# An antibody Fv against an Actinopolymorpha chromosome segregation ATPase

The binder covers a surface of helices and connecting loops on a chromosome segregation ATPase from Actinopolymorpha, whose sequence here may represent a single domain. Structures and outcomes alike come from computation, and no affinity has been measured.

Target: MKAATPTGKAAVCARALAVQNSVGVLTAQDYTKVRNSQQNIAQVQKNLQSLQAVAPPEWKEQIAALSRAVSQLGKAIENLQGQATTAKAWQALGSAAEGVGKSTDNLRQSLSSTCPDLREGLAH

Starting design: VH: EVQLQQSGAELARPGASVKLSCKASGYTSTSDIIQWVKQRPGQGLEWIGAISLNLPYKRYIQNFKGKATLTADKSSSTAYMQLSSLASEDSAVYYCARLIAPSPNYVEEYWGQGTSVTVSS VL: DIVMTQSPASLSMAIGEKVTIRCITSTDVDGAINWYQQKPGEPPKLLISEDGILQPGVPSRFSSSGYGTDFVFTIENMLSEDVADYYCLQVKGPPATFGGGTKLEIK

In silico complex, binder last:
Amino acid sequence: MKAATPTGKAAVCARALAVQNSVGVLTAQDYTKVRNSQQNIAQVQKNLQSLQAVAPPEWKEQIAALSRAVSQLGKAIENLQGQATTAKAWQALGSAAEGVGKSTDNLRQSLSSTCPDLREGLAH
Amino acid sequence: EVQLQQSGAELARPGASVKLSCKASGYTSTSDIIQWVKQRPGQGLEWIGAISLNLPYKRYIQNFKGKATLTADKSSSTAYMQLSSLASEDSAVYYCARLIAPSPNYVEEYWGQGTSVTVSS
Amino acid sequence: DIVMTQSPASLSMAIGEKVTIRCITSTDVDGAINWYQQKPGEPPKLLISEDGILQPGVPSRFSSSGYGTDFVFTIENMLSEDVADYYCLQVKGPPATFGGGTKLEIK
């Protein structure tokens, strides 16, 4: 038996909290500061990778969905820099931000009975 | 229904500051943008800047950096513009406009009625 | 910032005539031009958004054409209710910038 032992409830919840906190930093970051936004996106993706490594199979699609949503937000922020006031840029940013919010909330709800500390944070 | 509600007229002395408000009502969106526009008496329109009500985004025209400060209160759906170090050239009507983009090819834009700022000694 | 040159500054037209207003941008803004109407004592009203899209409730006698740096706003068959100030606004490059405006009057 040399497969990596699944980490327990505490390890899953600690990594889930790290995801929640880094999403909070990303969604509060001034989007006109592109380098800071790129760093915050990278931190969220690193935390999602870490959570994915220990998460039970039933949560892995929700973690992947949040990873995709965060990537779309990053693309929308970069596009905004070149088209800051066009309707297309604003619609894309709004859709991407909504996607991150929905995916974060879906993950938090799936984990809420296991990790009760996640019921606060990014929910507005 | 009123979509934007601007604060009342301001009378100020040179060197003072005023803070104007613009309250959005009706449906809300994660991409609501509040733009601010200046119009001096008998003059044209001048874009000041924009701020998102729900996202951490704001931009200014270069001439208004340091003059205007844009903030937003998400819980009350209210945008603010503070004008500092007031001078006679700041006497104007200040409009806010709400930009909503529900789809890539469709824009809704709503204007407040304007707030008059008069700077006099 | 992108400089907007709007012409003419004022225009007197008879009822039924065609109104033409032009905006030239200092750099390429694709189709990202909005056109506004402002009547005395009122806020501006968006008539035409990016890519010449006519806003709901705006009569079809209003139109816009152009791409890049040269834009034309047209009113076919001017009516007395069209007396107003008109502005173009580019929304491609931050910051957005207005043209100088055109005062439209009845001859």
């Amino acid at each position: 038996m040399k497969a990596a032992t699944p980490t327990g409830k505490a390890a899953v919840c600690a990594r889930a909290l790290a995801v929640q906190n880094s999403v909070g930093v990303l969604t509060a970051q001034d989007y006109t500061k592109v380098r800071n936004s790129q760093q915050n996106i990278a931190q969220v993706q690193k935390n999602l990778q870490s959570l994915q490594a220990v998460a039970p199979p039933e949560w892995k699609e929700q973690i992947a969905a949040l990873s995709r949503a965060v990537s779309q937000l990053g693309k929308a922020i970069e596009n905004l820099q070149g088209q800051a006031t066009t309707a297309k840029a604003w619609q894309a940013l709004g859709s991407a931000a909504e996607g991150v919010g929905k995916s974060t909330d879906n993950l938090r709800q799936s984990l809420s009975s296991t990790c009760p500390d996640l019921r606060e944070g990014l929910a507005h | 229904e009123v979509q934007l509600q601007q604060s009342g007229a301001e009378l100020a002395r040179p060197g003072a500051s005023v803070k104007l408000s613009c309250k959005a009502s009706g449906y809300t969106s994660t991409s609501d943008i509040i733009q601010w526009v200046k119009q001096r008496p008998g003059q044209g329109l001048e874009w000041i800047g924009a701020i998102s009500l729900n996202l951490p985004y704001k931009r200014y025209i270069q001439n208004f950096k340091g003059k205007a400060t844009l903030t937003a209160d998400k819980s009350s759906s209210t945008a603010y513009m503070q004008l500092s170090s007031l001078a006679s050239e700041d006497s104007a009507v200040y409009y806010c406009a709400r930009l909503i983009a529900p789809s890539p090819n469709y824009v809704e834009e709503y204007w407040g009625q304007g707030t008059s700022v008069t700077v006099s000694s | 910032d992108i400089v907007m040159t709007q012409s003419p500054a004022s225009l007197s037209m008879a009822i039924g005539e065609k109104v033409t207003i032009r905006c030239i941008t200092s750099t390429d803004v694709d189709g990202a031009i909005n056109w506004y109407q402002q009547k005395p004592g009122e806020p501006p009203k968006l008539l035409i958004s990016e890519d010449g899209i006519l806003q709901p409730g705006v009569p079809s006698r209003f139109s816009s054409s152009g791409y890049g740096t040269d834009f034309v706003f047209t009113i076919e068959n001017m009516l007395s209710e069209d007396v107003a100030d008109y502005y173009c606004l580019q929304v491609k490059g931050p910051p957005a910038t207005f043209g100088g405006g055109t005062k439209l009057e009845i001859k």

Numbering runs sequentially along each chain, with no antibody scheme applied. Binder residues are labelled heavy-chain or light-chain, and all others belong to the target.

At the outset, CDR-H2 lies against target residues Ala28 to Thr32 and reaches the helix bearing Trp90, Leu93 and Ala97. CDR-H1 and CDR-H3 also meet that helix, while the light chain covers Ala84 to Ala87. The starting design is the current lead until a candidate displaces it.

## CDR-H2 and the surrounding loops

The first candidate combines heavy-chain S31D, P56I and S103R with light-chain V91L. Heavy-chain Pro56 rests against Ala28, Gln29 and Tyr31, and the two serines graze the Trp90 helix. Light-chain Val91 contacts Thr85 and Thr86. Predicted affinity falls far below that of the current lead. The variant cannot be placed reliably, so the loss cannot be traced to any one mutation.

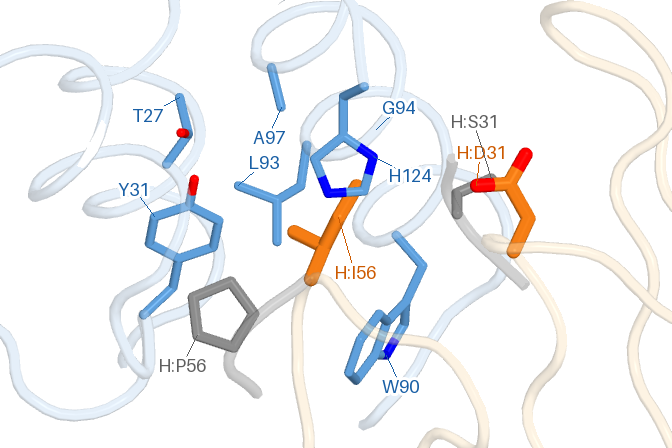
Heavy-chain P56I and S31D near target Tyr31, Trp90 and Gly94, with old side chains gray, new ones orange and target residues blue. Only one of the repeated predictions is pictured each time, with dashes for its possible hydrogen bonds; the discussion ignores those that don't recur across predictions.

Next come heavy-chain S31G, Y57F and L99F with light-chain E50A. Heavy-chain Tyr57 touches Thr32, Leu80 and Trp90, which heavy-chain Ser31 and Leu99 only brush. Light-chain Glu50 meets Thr86 and hydrogen-bonds to the Ala87 backbone. The predicted outcome is a large loss of affinity, with no dependable binding geometry. Removing the glutamate's hydrogen bond is one possible cause among several.

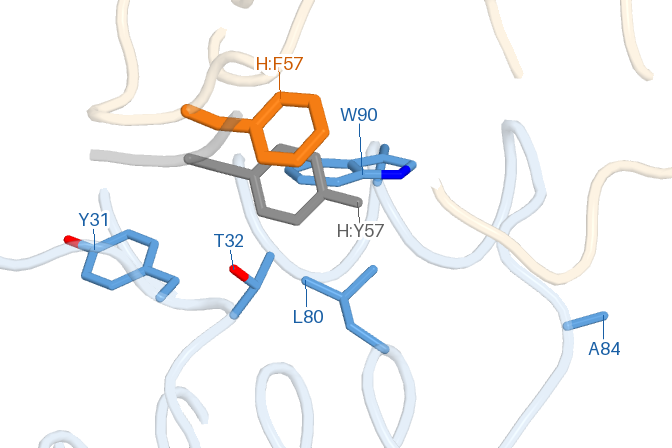
Heavy-chain Y57F beside target Thr32, Leu80 and Trp90.

Heavy-chain L55V, P56M and Y57L accompany light-chain E50M. The three original heavy-chain residues span the target from Ala28 to Leu93 and Ala97, and light-chain Glu50 sits by Ala87. These mutations are predicted to make the Fv bind much worse. Its placement is uncertain, but all four replacements are nonpolar, which suggests that hydrophobicity alone is insufficient here.

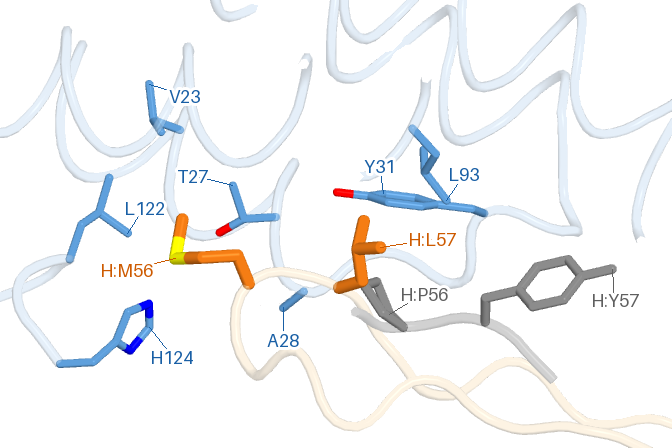
Heavy-chain P56M and Y57L, laid onto the earlier design's pose, near target Ala28, Tyr31 and Leu93.

The following candidate carries heavy-chain T30N, Y57M and V107E with light-chain V91T. Heavy-chain Thr30 hydrogen-bonds to the Gly94 backbone, Tyr57 meets Trp90 and Val107 touches Ala87, while light-chain Val91 lies along Thr85 and Thr86. Predicted affinity is diminished versus the current lead. No trustworthy pose emerges, though losing an aromatic ring and making two valine sites polar could both contribute.

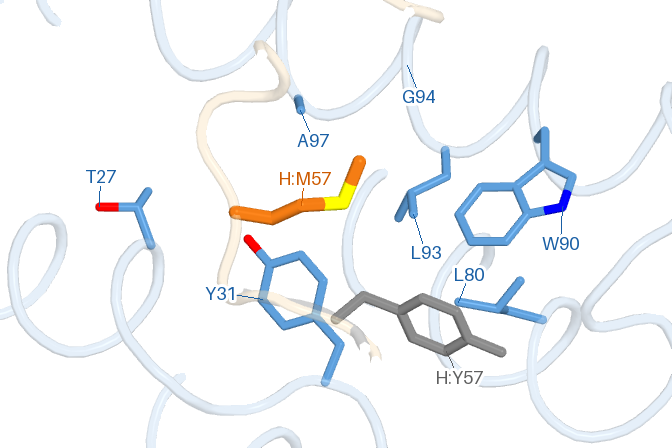
Heavy-chain Y57M, superimposed on the earlier design's pose, near target Tyr31, Leu80 and Trp90.

Heavy-chain P56N and K58L are paired with light-chain E50V and P94L. Heavy-chain Pro56 shares a backbone hydrogen bond with Tyr31, and Lys58 skims Thr32. Light-chain Glu50 and Pro94 contact Ala87 and Ala84, respectively. A large loss of affinity is predicted, again without a reliable complex. Replacing two prolines may loosen the loops, although neither change is isolated.

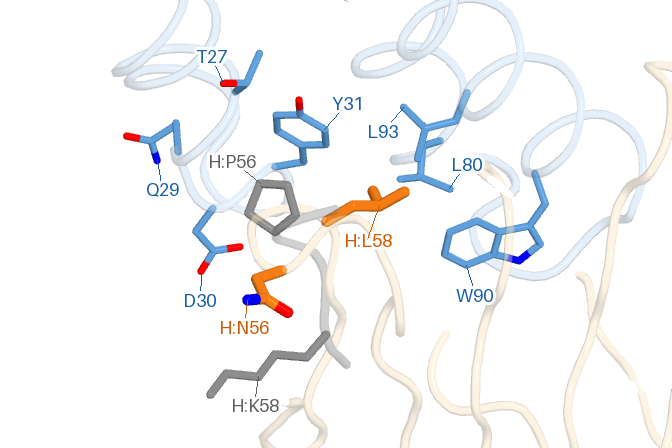
Heavy-chain P56N and K58L, overlaid on the earlier design's pose, near target Gln29, Asp30 and Tyr31.

Heavy-chain L55Q changes a single leucine that nestles against target Leu93 and Ala97. The Fv is expected to bind much worse. The new contacts cannot be established, but this loss belongs to one mutation. Glutamine probably suits the nonpolar patch poorly, since burying its amide would cost hydrogen bonds to water.

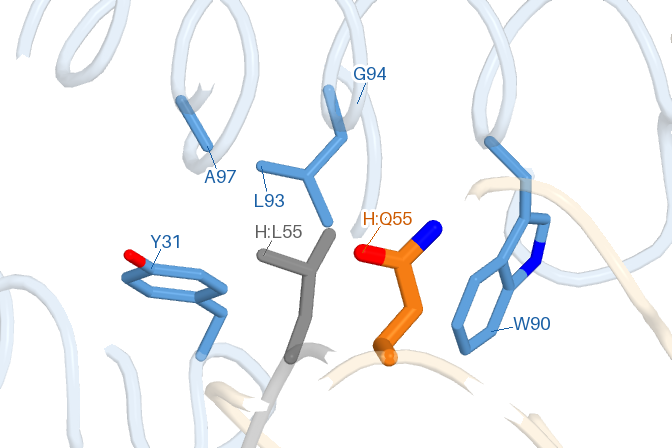
Heavy-chain L55Q near target Tyr31, Leu93 and Ala97.

## The Thr85 loop and the Trp90 helix

Heavy-chain I33L comes with light-chain V91L. The isoleucine touches Trp90, and the valine contacts Thr85 and Thr86, with a backbone hydrogen bond to the latter. Predicted affinity improves, and this candidate becomes the current lead. Heavy-chain Leu33 keeps Trp90, while light-chain Leu91 adds hydrogen bonding to Thr85. Heavy-chain Ser52 now meets Trp90, and Leu55 reaches Tyr31. Moving the side-chain branches away from the backbone may let the loops settle closer, though the two mutations share the credit.

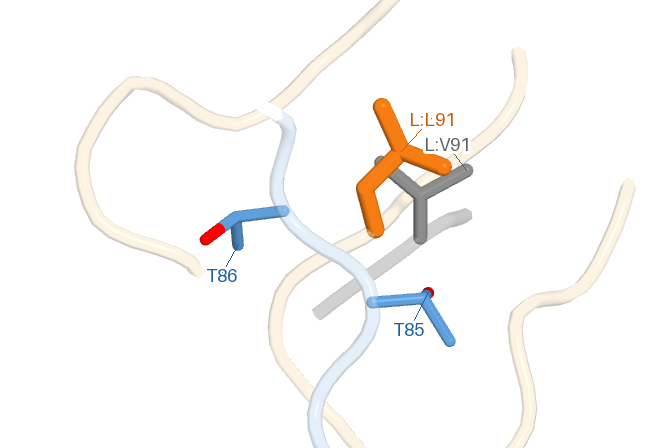
Light-chain V91L beside target Thr85 and Thr86.

Light-chain P94A replaces a proline that, in the current lead, only brushes Gln81, Gly82 and Ala84. The predicted outcome is a gain of affinity, so the mutation is carried forward. Light-chain Ala94 forms a backbone hydrogen bond with Gly82 and contacts Gln83. Alanine has the backbone NH that proline lacks and allows more flexibility, either of which could explain this. The gain comes despite lost contacts, including hydrogen bonds from heavy-chain Thr30 to Gly94 and light-chain Leu91 to Thr86.

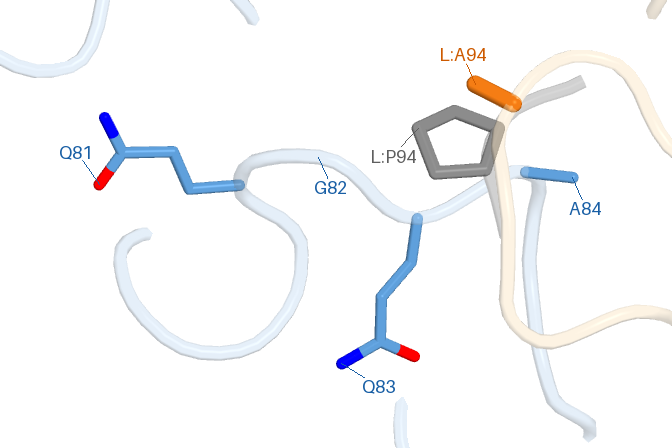
Light-chain P94A beside target Gln81, Gly82, Gln83 and Ala84.

Heavy-chain L33A shortens a side chain that now touches both Thr85 and Trp90. The mutation is predicted to weaken binding. Alanine keeps Trp90 but no longer reaches Thr85, and heavy-chain Ala101 shifts from Gln91 to Ala87. Heavy-chain Thr30 regains its bond to Gly94, apparently too little to offset the space left by leucine.

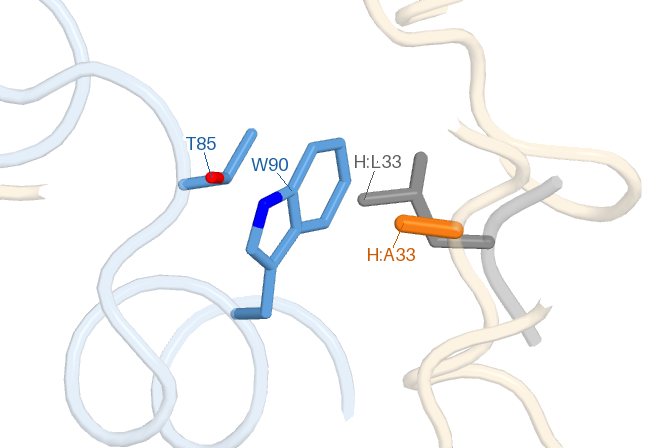
Heavy-chain L33A with target Thr85 and Trp90.

Heavy-chain T30Q and L55Y alter a threonine that skims Gly94 and Glu98 and a leucine seated against Trp90, Leu93 and Ala97. Predicted affinity drops far below the current lead's. The glutamine finds no lasting partner. The tyrosine touches Gly94 and Ala97 and hydrogen-bonds to the Gly94 backbone, but gives up Trp90 and Leu93. Its ring may fit the leucine's niche poorly, although T30Q could also contribute.

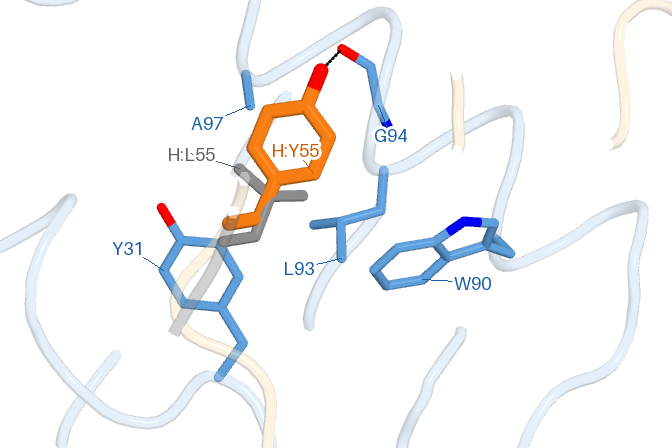
Heavy-chain L55Y among target Trp90, Leu93, Gly94 and Ala97.

Heavy-chain L33A returns alongside light-chain L91V. The heavy-chain leucine contacts Thr85 and Trp90, while the light-chain leucine touches Thr86 and shares a backbone hydrogen bond with Thr85. A loss of affinity is predicted. Both smaller residues let go of Thr85, and a hydrogen bond from heavy-chain Ser31 to Trp90 also disappears. A looser hold on the loop is plausible, but L33A alone is already unfavorable, so the valine's share is unclear.

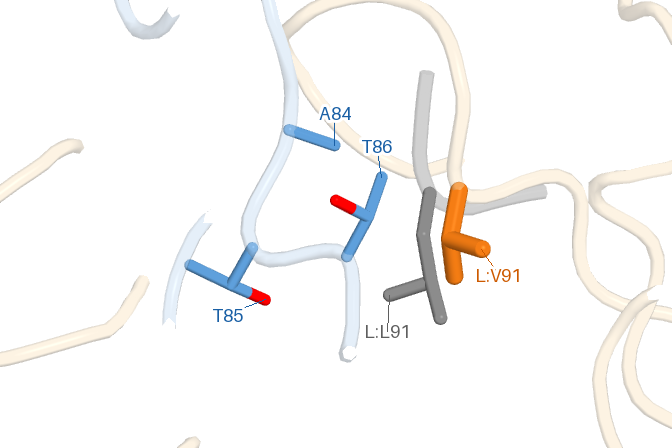
Light-chain L91V beside target Ala84, Thr85 and Thr86.

Heavy-chain L55Y now joins light-chain E50Q. The leucine sits against Trp90, Leu93 and Ala97, and the glutamate contacts Thr86 and hydrogen-bonds to the Ala87 backbone. The pair is expected to make binding much worse, and no convincing pose results. Tyrosine may again be too bulky, while neutralizing the glutamate could weaken its hydrogen bond.

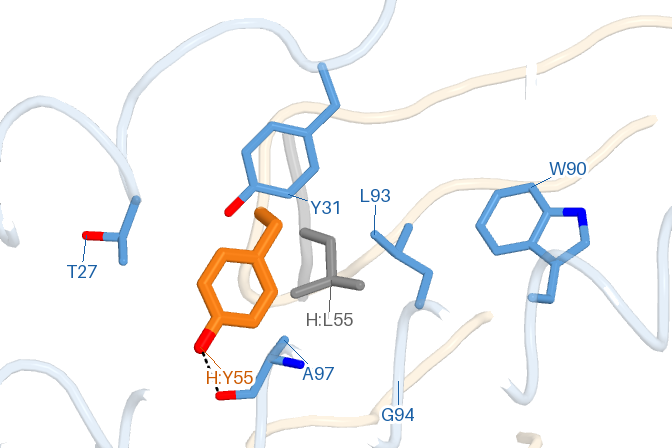
Heavy-chain L55Y near target Tyr31, Trp90, Leu93 and Ala97.

## CDR-H3 and its neighbors

Heavy-chain P104A replaces a proline lying against target Gln91. Predicted affinity is roughly retained, and the current lead stays. Alanine makes only a glancing contact with Gln91, while heavy-chain Thr30 recovers its bond to Gly94. The proline's contact seems dispensable in this setting.

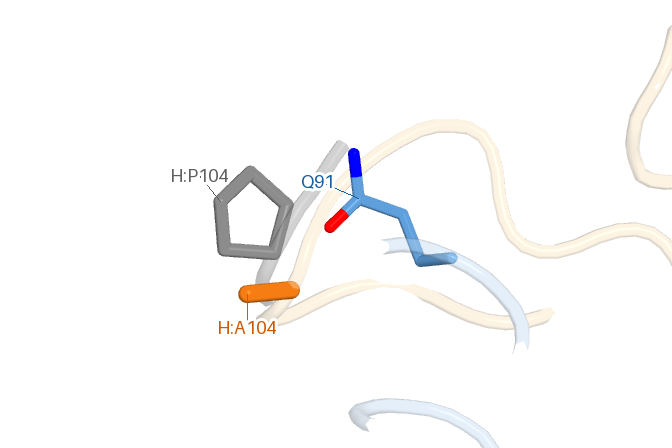
Heavy-chain P104A beside target Gln91.

Heavy-chain A50H, L99W and P102I arrive with light-chain P95Y. Heavy-chain Ala50 has no consistent partner, Leu99 grazes Trp90 and Pro102 grazes Gln91, while light-chain Pro95 skims Ala84. The predicted outcome is a gain of affinity, and all four mutations enter the current lead. Heavy-chain Trp99 spreads across Thr86, Ala87 and Trp90, and His50 meets Thr85. Heavy-chain Ile102 and light-chain Tyr95 remain marginal. Heavy-chain Pro104 gains Lys88, although a salt bridge from light-chain Asp51 to that lysine is lost. The larger rings probably fill unused space, but no mutation is tested alone.

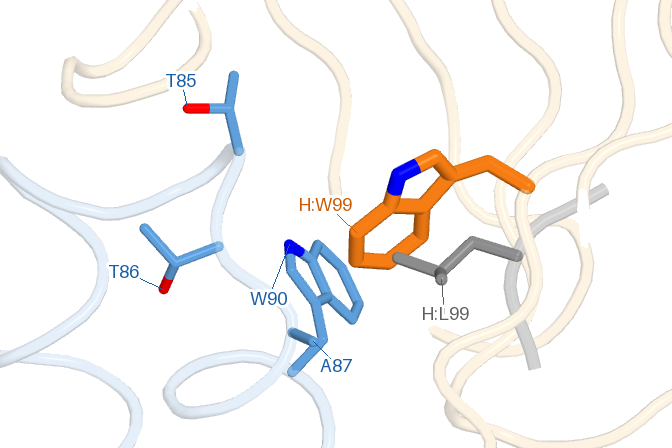
Heavy-chain L99W with target Thr85, Thr86, Ala87 and Trp90.

Light-chain D30G removes a CDR-L1 side chain with no persistent target contact. The Fv is predicted to bind about as well as before, and the mutation is not kept. Glycine also stays clear of the target, which probably explains the indifference, though heavy-chain Trp99 picks up Thr85.

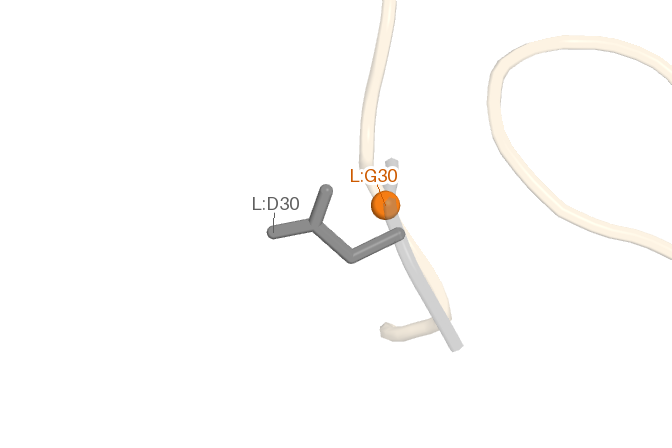
Light-chain D30G, with no target residue close enough to be drawn.

Heavy-chain H50F and I102Y are combined with light-chain L91E and A96N. Heavy-chain His50 and light-chain Leu91 both contact Thr85, the leucine also through a hydrogen bond involving the backbone. Heavy-chain Ile102 skims Gln91, and light-chain Ala96 skims Thr85. Predicted affinity is greatly diminished versus the current lead. The complex is too uncertain to read, but three mutations surround Thr85, where burying a glutamate could be costly.

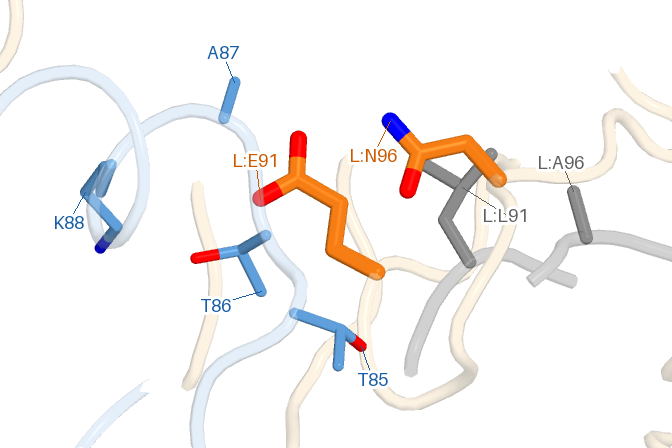
Light-chain L91E and A96N near target Thr85, Thr86, Ala87 and Lys88.

Heavy-chain P56T and W99F replace the proline against Ala28, Gln29 and Tyr31 and the tryptophan across Thr86, Ala87 and Trp90. A large loss of affinity is predicted. Threonine keeps the backbone bond to Tyr31, adds one to the Ala28 backbone and touches Gln29 and Asp30, but no longer rests against Tyr31. Phenylalanine retains only Ala87. Reduced nonpolar contact at either site could outweigh the extra hydrogen bond.

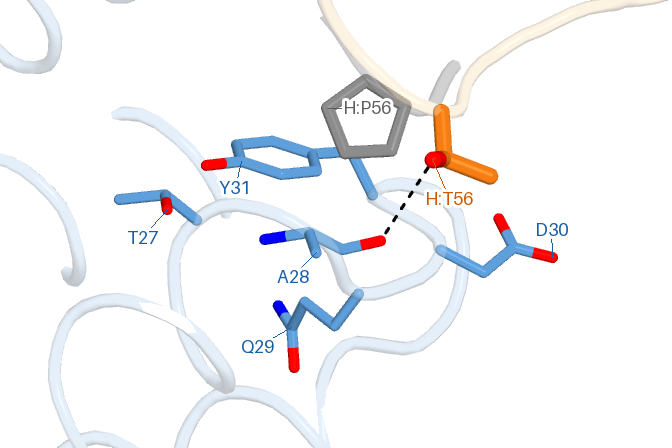
Heavy-chain P56T beside target Ala28, Gln29, Asp30 and Tyr31.

## What the target surface asks of a binder

The best design carries heavy-chain I33L, A50H, L99W and P102I with light-chain V91L, P94A and P95Y. It is predicted to bind far better than the starting design, with moderate confidence in the modelled interface.

Final design: VH: EVQLQQSGAELARPGASVKLSCKASGYTSTSDLIQWVKQRPGQGLEWIGHISLNLPYKRYIQNFKGKATLTADKSSSTAYMQLSSLASEDSAVYYCARWIAISPNYVEEYWGQGTSVTVSS VL: DIVMTQSPASLSMAIGEKVTIRCITSTDVDGAINWYQQKPGEPPKLLISEDGILQPGVPSRFSSSGYGTDFVFTIENMLSEDVADYYCLQLKGAYATFGGGTKLEIK

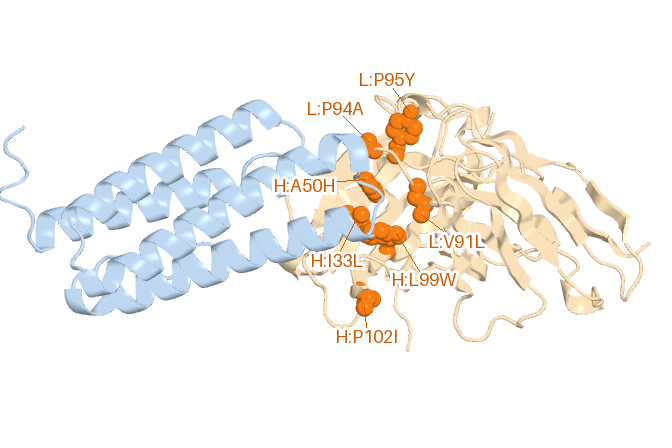
The whole final complex, with the target pale blue, the binder pale orange and side chains that differ from the start as orange spheres.

The predictions favor close nonpolar packing around target Trp90, supplied by heavy-chain Leu33, Tyr57 and Trp99. They favor leucine at heavy-chain 55 against Leu93 and Ala97, and proline at heavy-chain 56 against Tyr31. Around Thr85, they favor heavy-chain His50 and light-chain Leu91, with alanine at light-chain 94. Single mutations support heavy-chain Leu33 and Leu55 and light-chain Ala94, while the other preferences rest on combinations.

Light-chain 30 and heavy-chain 104 each tolerate the smaller residue tried. The predictions argue against glutamine at heavy-chain 55 and alanine at heavy-chain 33. Less directly, they discourage tyrosine at heavy-chain 55 and replacing heavy-chain Pro56, Tyr57 or light-chain Glu50. They also caution against trading a snug nonpolar fit for an extra hydrogen bond.